The target is a SHOCT-like domain-containing protein, or one domain of it: MKIIEVKDGSPIKGETEPMTEEQLQREYDFYIAESIIRMLQKEGKITEDERQKISALNRQKFSPKLAEIMS

The starting binder is an antibody Fv: VH: QVQLVQSGAEVKKPGASVKVSCKASGYTFSLYPINWVRQATGQGLEWMGGMNLAMDEVGYAQKFQGRVTMTTNTAISTAYMELSSLRSEDTAVYYCVRLSFSQGGPTIIPWFDPWGQGTLVTVSS VL: QSVLTQPPSASGTPGQRVTISCSGSSSKIGNFFISWYQQLPGTAPKLLIYSNNKRHSGVPDRFSGSKSGTSASLAIGGLQSEDEADYYCAAIELIGILILVFGGGTRLTVL

The two are predicted to dock like this:
């Protein structure tokens, strides 16, 4: 279980480039799509290998900017 | 019908811990993240943290980091929030709320609904 | 302190249109989807508006939301006495997880 600390006063103040509403929608679509395939893998409905292949397709489809910045 | 039902009110002494439960029904529990929000009497809404079991992630607001623990029992579709080292300023109504999203349209649109009914936690000597 | 700023109070008379603002500390509010909640005394918050301008199921169409550049607004047309409540804007933000960031709230009085 990954624990994320959410710092006060930072999230809204803009530490990333401005996004269009279309790009913002793609970030949410990607996050939810990834959540769905992780649940399917945990339920045994797809394998980890299948999940990774679908995840790669999700990245191509949604072009998430936030996931590309993280490292 | 999607529903969140919380445990009953609690009275605690300073320094104690409280564990509030939130039982979900009417949906696939692990797909939809549960968040916790509190409200002290006469004050605004304050996000405490949220858990996404599908992503193996939990996020805590910095203010509560080190005192709050969010857990689940998926077998009974129940989320828990435990707050330790209670002080009088922790007196509040504690809500659980589900992150929801559409799946039937061309885009996925998130919103926070439903809310639990709230659990009053009173911290007094 | 809240990162989303709302006026602490607002008022109107029955039948009027009232607007409640919500602004961030920068122009970055445009990077987030905004929602609005109504809270009647002694009750849980009720979702009114999500995704900036979409009404939740069962919400009358006299409630509307908008977002423009640096701010968001909730408008209540045809004001009624039962609209007297606290109103909160909130941002849904993605920072590895989806989180909910609240404004300070606005107490609406119907005169």
């Amino acid at each position: 279980m990954k624990i994320i600390e959410v710092k006060d006063g930072s999230p809204i103040k803009g530490e990333t480039e401005p996004m269009t509403e279309e790009q913002l929608q793609r970030e949410y679509d990607f996050y939810i799509a990834e959540s769905i395939i992780r649940m399917l893998q945990k339920e045994g409905k797809i394998t980890e290998d299948e999940r990774q292949k679908i995840s790669a397709l999700n990245r191509q489809k949604f072009s998430p900017k936030l996931a590309e910045i993280m490292s | 019908q999607v529903q969140l039902v919380q445990s009953g009110a609690e009275v605690k002494k300073p320094g104690a811990s409280v564990k509030v439960s939130c039982k979900a029904s009417g949906y696939t529990f692990s797909l939809y993240p549960i968040n916790w929000v509190r409200q002290a009497t006469g004050q605004g809404l304050e996000w405490m943290g949220g858990m996404n079991l599908a992503m193996d992630e939990v996020g805590y607001a910095q203010k509560f980091q080190g005192r709050v623990t969010m857990t689940t029992n998926t077998a009974i579709s129940t989320a828990y929030m435990e707050l330790s080292s209670l002080r009088s300023e922790d007196t509040a109504v504690y809500y659980c709320v589900r992150l929801s999203f559409s799946q039937g349209g061309p885009t996925i649109i998130p919103w926070f609904d439903p809310w639990g009914q709230g659990t009053l936690v009173t911290v007094s000597s | 302190q809240s990162v989303l700023t709302q006026p602490p109070s607002a008022s109107g008379t029955p039948g009027q249109r009232v607007t409640i603002s919500c602004s961030g500390s920068s122009s970055k509010i445009g990077n987030f989807f905004i929602s609005w909640y109504q809270q009647l005394p002694g009750t849980a918050p009720k979702l009114l508006i999500y995704s900036n301008n979409k009404r939740h199921s069962g919400v009358p169409d006299r409630f509307s939301g908008s977002k423009s550049g640096t701010s968001a607004s909730l408008a209540i047309g045809g004001l009624q006495s039962e609209d007297e409540a606290d109103y909160y804007c909130a941002a849904i933000e993605l920072i590895g997880i989806l989180i909910l960031v609240f404004g300070g709230g606005t107490r609406l009085t119907v005169l």

The site has two parts. The target's N-terminal strand, Lys2 to Val6, pairs backbone to backbone with heavy-chain CDR-H2 and the adjoining framework. A helical stretch, roughly Leu24 to Lys42, faces loops from both antibody chains.

Numbering runs sequentially along each chain, rather than following an antibody scheme. All structures and binding effects here come from computer modelling, not measurement. Each mutant is built on the current lead, initially the starting binder, and compared with it.

## Mutant 1: CDR-H3

Can you say whether heavy-chain p.Ile108Phe affects how the antibody binds the target? It seems to: predicted binding improves.

The isoleucine rests against target Asp29 and Ile32, with backbone hydrogen bonds to Gln25 and Asp29. Phenylalanine loses the Gln25 bond but keeps the rest and extends to Ala33 and Ile36. The larger ring probably helps by covering more of the helix's nonpolar face. This mutant becomes the current lead.

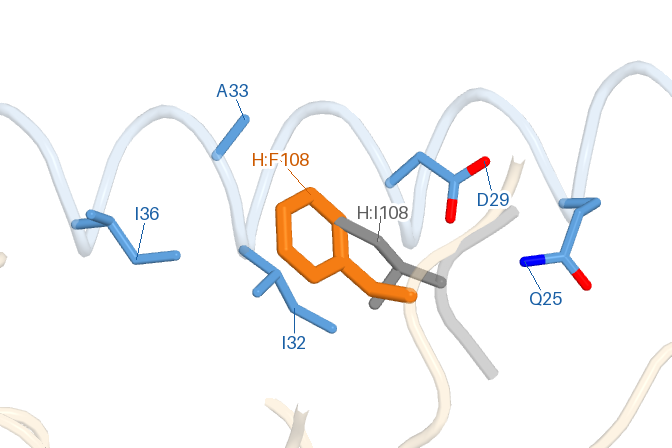
Heavy-chain p.Ile108Phe, with the old side chain in gray, the new one in orange, and target Gln25, Asp29, Ile32, Ala33 and Ile36 in blue. Here and below, any dashes link polar atoms that lie close in one sampled model; a bond that most other predictions lack is treated as absent in the text.

## Mutant 2: CDR-L1

Does light-chain p.Phe33Tyr do anything to binding at all? Not really; it is predicted to be neutral.

Phenylalanine lies against target Gln25 and Tyr28. Tyrosine keeps Tyr28, reaches Leu24 and hydrogen-bonds to Gln25. Meanwhile, heavy-chain Phe101 loses target Ile36 and heavy-chain Phe108 loses target Ala33, so gains and losses may cancel. The mutation is not kept.

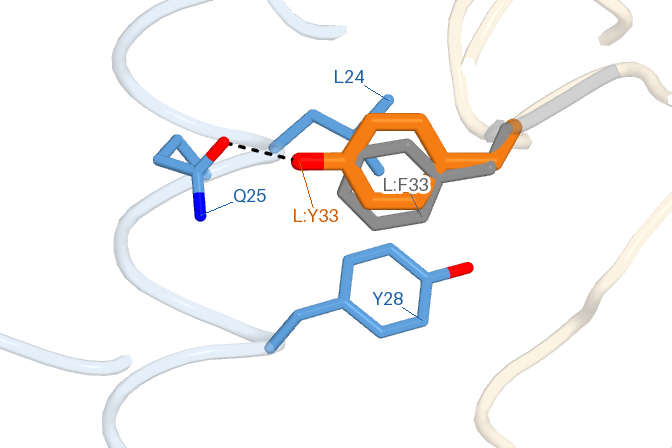
Light-chain p.Phe33Tyr near target Leu24, Gln25 and Tyr28, with the old binder overlaid on the new pose.

## Mutant 3: CDR-L3

What verdict would you give light-chain p.Leu98Tyr for binding the target? Unfavourable; predicted binding goes down.

Leucine nestles among target Tyr28, Tyr31 and Ile32. Tyrosine touches the same residues and adds a hydrogen bond to the Tyr28 backbone, so its own contacts do not explain the drop. A rigid, polar-tipped ring may fit this hydrophobic spot less comfortably, and heavy-chain Phe101 does lose target Ile36. Leucine stays.

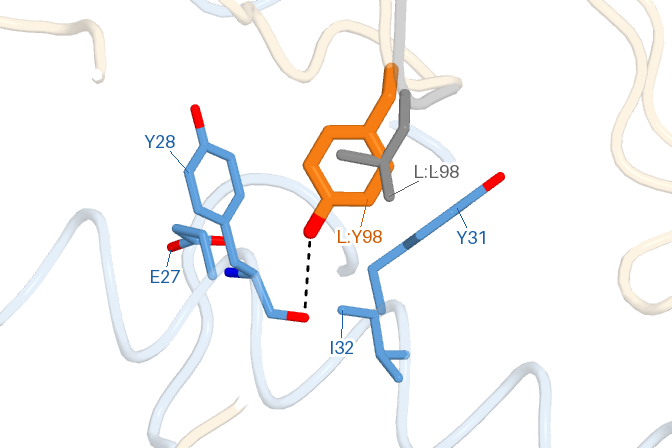
Light-chain p.Leu98Tyr beside target Glu27, Tyr28, Tyr31 and Ile32.

## Mutant 4: CDR-H3

Can you tell me whether heavy-chain p.Phe101Met improves or worsens binding? It worsens it, in the model.

Phenylalanine spans target Ile32 and Ile36, whereas methionine reaches only Ile32. Heavy-chain Leu31 and Phe108 also lose target Ile36, and the latter loses Ala33 too. A broad ring may support this hydrophobic cluster better than a slim, flexible chain. The current lead stands.

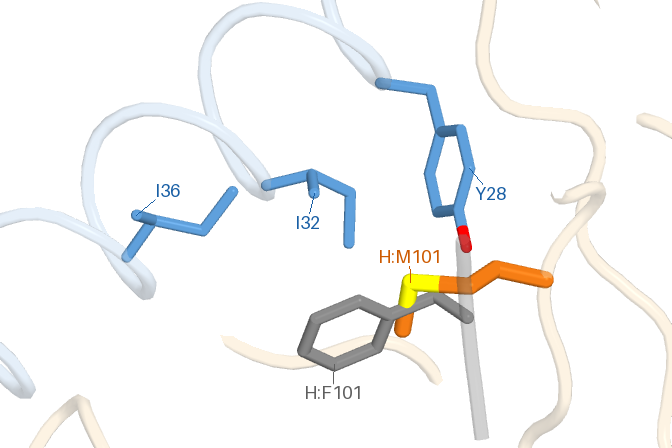
Heavy-chain p.Phe101Met with target Tyr28, Ile32 and Ile36.

## Mutant 5: CDR-H2

Would heavy-chain p.Glu57Gln help or hurt the interaction? It is predicted to help.

Glutamate simply leans on target Ile4. Glutamine retains that contact and also meets target Tyr31, forming a hydrogen bond. The neutral amide can donate as well as accept such bonds, and is probably easier to bury beside Ile4 than a charge. This mutant becomes the current lead.

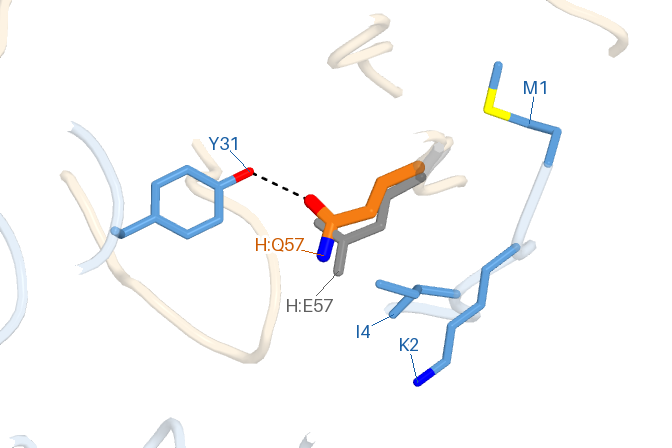
Heavy-chain p.Glu57Gln near target Met1, Lys2, Ile4 and Tyr31.

## Mutant 6: CDR-H3

Can you say whether heavy-chain p.Phe101Trp and p.Thr107His together affect binding? They seem to: modelled binding improves.

At heavy-chain 107, threonine touches target Gln25 and Asp29. Histidine keeps both and hydrogen-bonds to Asp29, whose carboxylate suits a ring NH donor. At heavy-chain 101, tryptophan holds target Ile32 but gives up Ile36. The new bond or the broader ring could be responsible, since neither mutation is tested alone. Both enter the current lead.

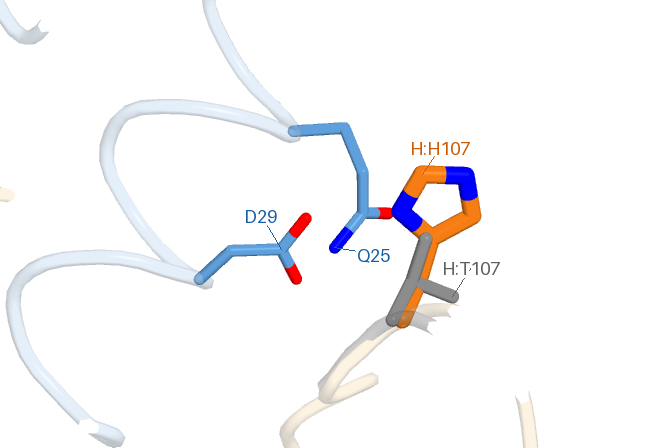
Heavy-chain p.Thr107His beside target Gln25 and Asp29.

## Mutant 7: CDR-H1 and CDR-H2

Do heavy-chain p.Leu31Ala and p.Asp56Asn do anything to binding? Not really; the prediction is about level.

Heavy-chain Leu31 covers target Ile36 and Met39, while alanine only grazes Met39. At heavy-chain 56, asparagine gives up aspartate's salt bridge to target Lys42, keeps the backbone pairing with Lys2 and picks up Met1. Neither the leucine nor the salt bridge appears essential, though compensation is possible. Neither mutation is kept.

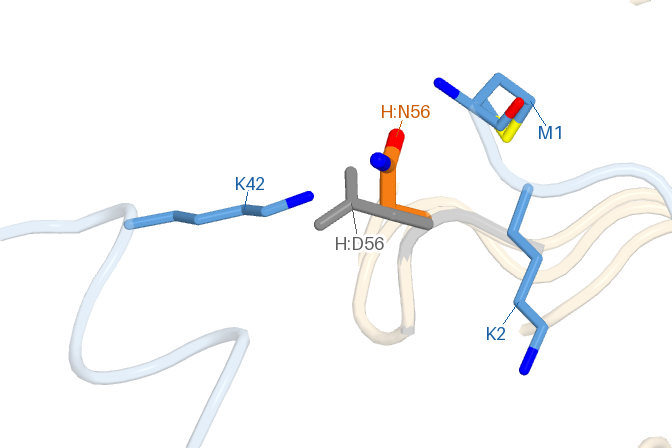
Heavy-chain p.Asp56Asn with target Met1, Lys2 and Lys42.

## Mutant 8: CDR-H3

What verdict would you give heavy-chain p.Ile109Leu? Neutral; predicted binding is flat.

Both isomers merely brush target Gln25, so reshaping this side chain probably matters little. Heavy-chain Pro110 and light-chain Ile92 stop resting on target Tyr28, without evident cost. The current lead is unchanged.

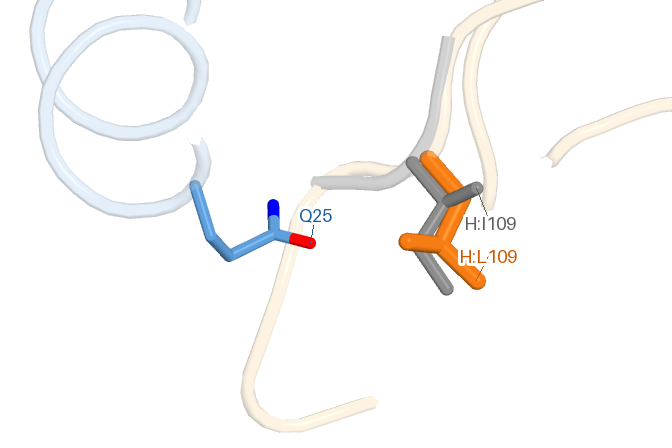
Heavy-chain p.Ile109Leu next to target Gln25.

## Mutant 9: CDR-L3

Can you tell me whether light-chain p.Ile92Val improves or worsens binding? Neither; it looks neutral in the model.

Isoleucine both presses against target Tyr28 and hydrogen-bonds to it through the binder's backbone. The shorter valine keeps only the bond, suggesting that the backbone matters more here than the extra carbon. Isoleucine stays.

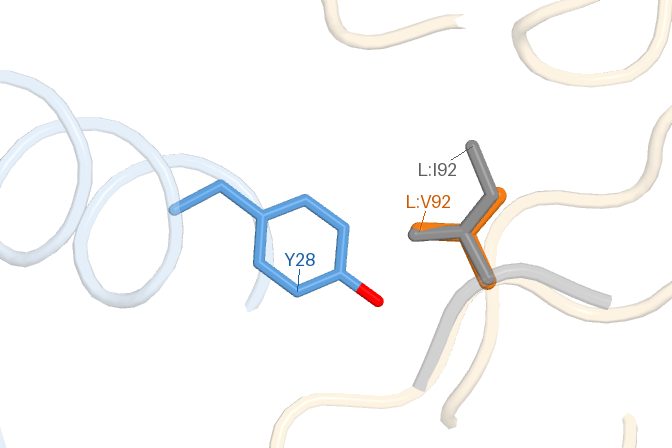
Light-chain p.Ile92Val beside target Tyr28.

## Mutant 10: CDR-H3

Would heavy-chain p.Trp101Tyr with p.His107Thr help or hurt the interaction? The pair is predicted to hurt.

Tyrosine touches target Ile32, as tryptophan does. Threonine stays against target Gln25 and Asp29 but lacks histidine's hydrogen bond to Asp29. Elsewhere, heavy-chain Leu31 loses target Ile36, and light-chain Lys67 loses its salt bridge to target Glu21. The result fits a useful role for histidine, but the ring swap may contribute too. The current lead stands.

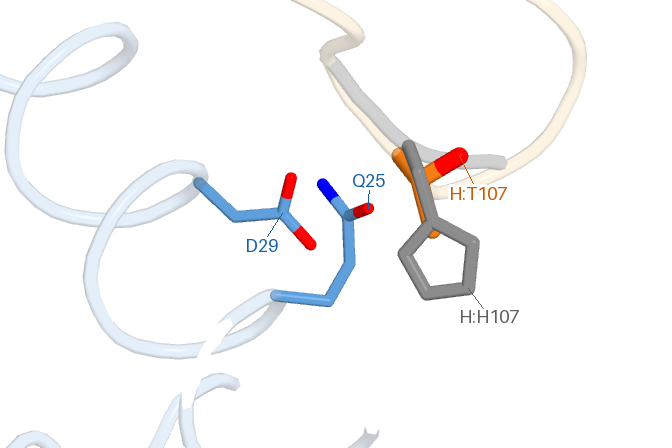
Heavy-chain p.His107Thr with target Gln25 and Asp29.

## Mutant 11: CDR-H3, CDR-L1 and CDR-L3

Can you say whether heavy-chain p.Ile109Asp plus light-chain p.Phe33Asp, p.Ile92Val and p.Ile95Thr affect binding? They don't appear to, going by the prediction.

Heavy-chain Asp109 turns a glancing contact with target Gln25 into a hydrogen bond. Light-chain Asp33 loses the ring's contacts with target Leu24 and Gln25, but stays on Tyr28 and adds a backbone bond to it. Light-chain Val92 preserves isoleucine's contacts with target Tyr28, while light-chain Thr95 lets go of target Val6. New polar bonds may offset the lost nonpolar contact. None of these mutations is kept.

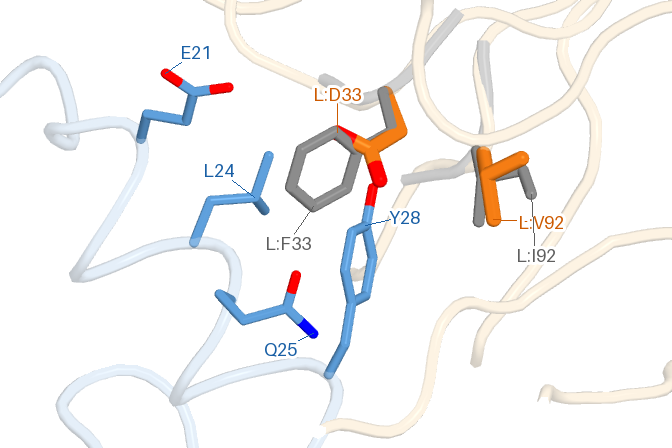
Light-chain p.Phe33Asp and p.Ile92Val near target Glu21, Leu24, Gln25 and Tyr28.

## Mutant 12: CDR-H2

Do heavy-chain p.Asp56Glu and p.Gly59Leu do anything to binding? Not really; computed binding stays about the same.

Glutamate preserves the pairing with target Lys2 and the salt bridge to Lys42, and also lies against that lysine. Leucine makes real contact with target Ile4, which glycine hardly reaches. However, heavy-chain Tyr60 loses its backbone bonds to target Ile4 and Val6, and heavy-chain Trp47 loses that valine. The added bulk may come at the expense of strand pairing. The current lead is unchanged.

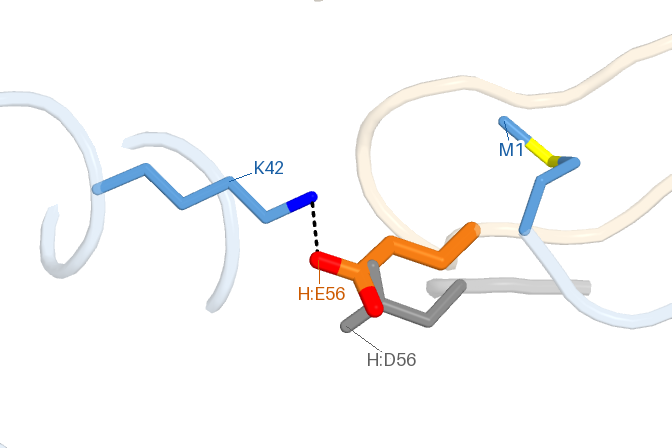
Heavy-chain p.Asp56Glu with target Met1 and Lys42.

## Mutant 13: CDR-H1 and CDR-L3

What verdict would you give heavy-chain p.Ser30Phe with light-chain p.Leu94Ile? Neutral; modelled binding is flat.

Phenylalanine keeps serine's contact with target Met39 and adds Lys42. Isoleucine retains leucine's contacts with target Glu27, Tyr31 and Leu66 but drops Tyr28, perhaps because it branches closer to the backbone. The effects could cancel, or both could be small. Neither mutation is kept.

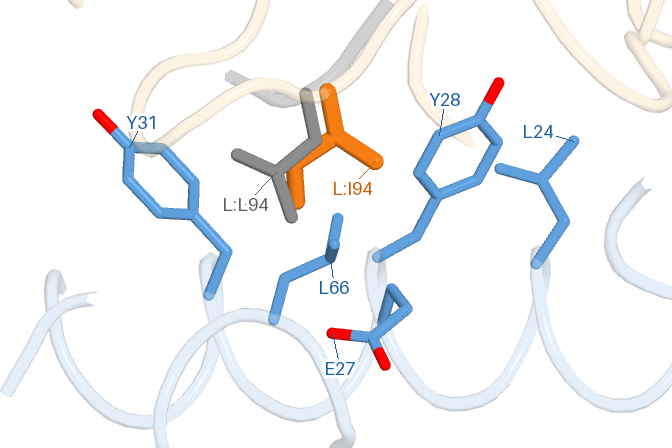
Light-chain p.Leu94Ile among target Leu24, Glu27, Tyr28, Tyr31 and Leu66.

## Mutant 14: CDR-H1, CDR-L1 and CDR-L3

Can you tell me whether heavy-chain p.Leu31Val plus light-chain p.Ser27Met, p.Ile95Met and p.Ile97Leu improve or worsen binding? They are predicted to improve it.

Light-chain Met95 keeps isoleucine's contact with target Val6 and stretches to Pro11. Light-chain Leu97 keeps target Ile4 and adds Tyr31, bridging strand and helix. Heavy-chain Val31 gives up leucine's hold on target Ile36 and Met39, only skimming Met39 and Glu43. Light-chain 27 has no stable target contact before or after. Wider hydrophobic coverage by CDR-L3 is a plausible cause, though no mutation is isolated. All four enter the current lead.

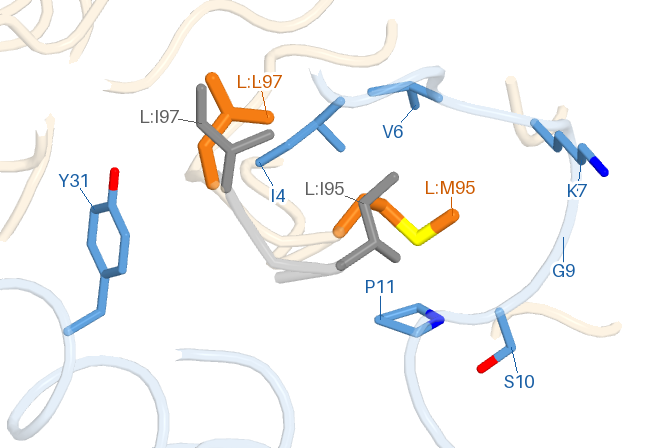
Light-chain p.Ile95Met and p.Ile97Leu near target Ile4, Val6, Pro11 and Tyr31.

## Mutant 15: CDR-H2, CDR-L1 and CDR-L3

Would heavy-chain p.Asn52Leu and p.Gly59Val, with light-chain p.Met27Gln and p.Leu97His, help or hurt the interaction? Hurt, and by a large predicted margin.

Heavy-chain Asn52 hydrogen-bonds to target Tyr31 and Ser35; leucine's side chain cannot, and scarcely reaches Tyr31. Light-chain His97 keeps target Ile4 but loses Tyr31, and heavy-chain Met55 loses target Tyr31 and Glu34. Heavy-chain Val59 gains contact with target Ile4 and Val6, while light-chain 27 still has no stable partner. Stripping contacts from target Tyr31 probably does much of the damage, but no single mutation can be blamed. None is kept.

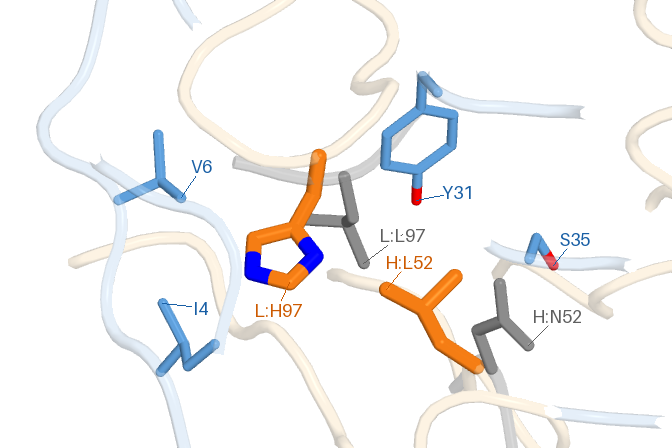
Light-chain p.Leu97His and heavy-chain p.Asn52Leu with target Ile4, Val6, Tyr31 and Ser35.

## The resulting design

The best design overall is mutant 14: VH: QVQLVQSGAEVKKPGASVKVSCKASGYTFSVYPINWVRQATGQGLEWMGGMNLAMDQVGYAQKFQGRVTMTTNTAISTAYMELSSLRSEDTAVYYCVRLSWSQGGPHFIPWFDPWGQGTLVTVSS VL: QSVLTQPPSASGTPGQRVTISCSGSSMKIGNFFISWYQQLPGTAPKLLIYSNNKRHSGVPDRFSGSKSGTSASLAIGGLQSEDEADYYCAAIELMGLLILVFGGGTRLTVL

It carries heavy-chain p.Leu31Val, p.Glu57Gln, p.Phe101Trp, p.Thr107His and p.Ile108Phe, and light-chain p.Ser27Met, p.Ile95Met and p.Ile97Leu. It is predicted to bind far better than the starting binder, and its interface is modelled with confidence.

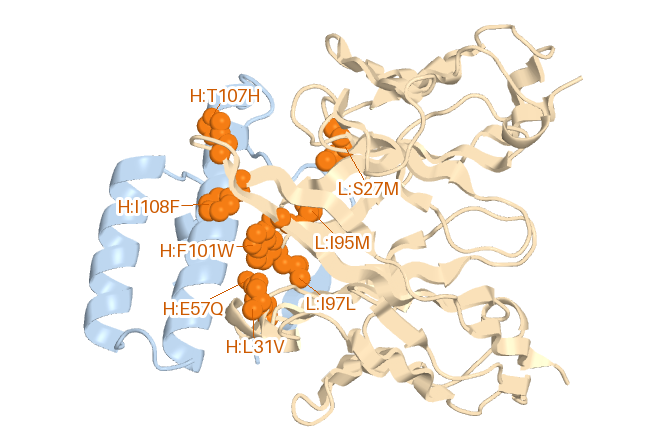
The whole final complex, with the target in pale blue, the binder in pale orange and the side chains that differ from the start as orange spheres.

## What the target wants

Along the target's helix, the predictions favour large aromatics at heavy-chain 101 and 108, which share target Ile32, with the phenylalanine at 108 reaching Ala33 and Ile36. They favour a hydrogen-bond donor facing target Asp29, such as heavy-chain His107, although its benefit is seen only alongside heavy-chain Trp101.

Around target Tyr31, they favour neutral polar partners at heavy-chain 52 and 57, asparagine and glutamine. Aliphatic side chains at light-chain 94, 97 and 98 complete the cover of target Tyr28 and Tyr31. Along the target's strand, the favoured design keeps backbone pairing through heavy-chain 56, 58, 60 and 62, with light-chain Met95 over target Val6 and Pro11.

The predictions argue against methionine at heavy-chain 101, tyrosine at light-chain 98, and combinations that strip contacts from target Tyr31 and Ser35. Heavy-chain 31, 56 and 109 and light-chain 33 and 92 appear more forgiving. An extra hydrogen bond alone does not guarantee a predicted gain; the side chain must also suit its surroundings.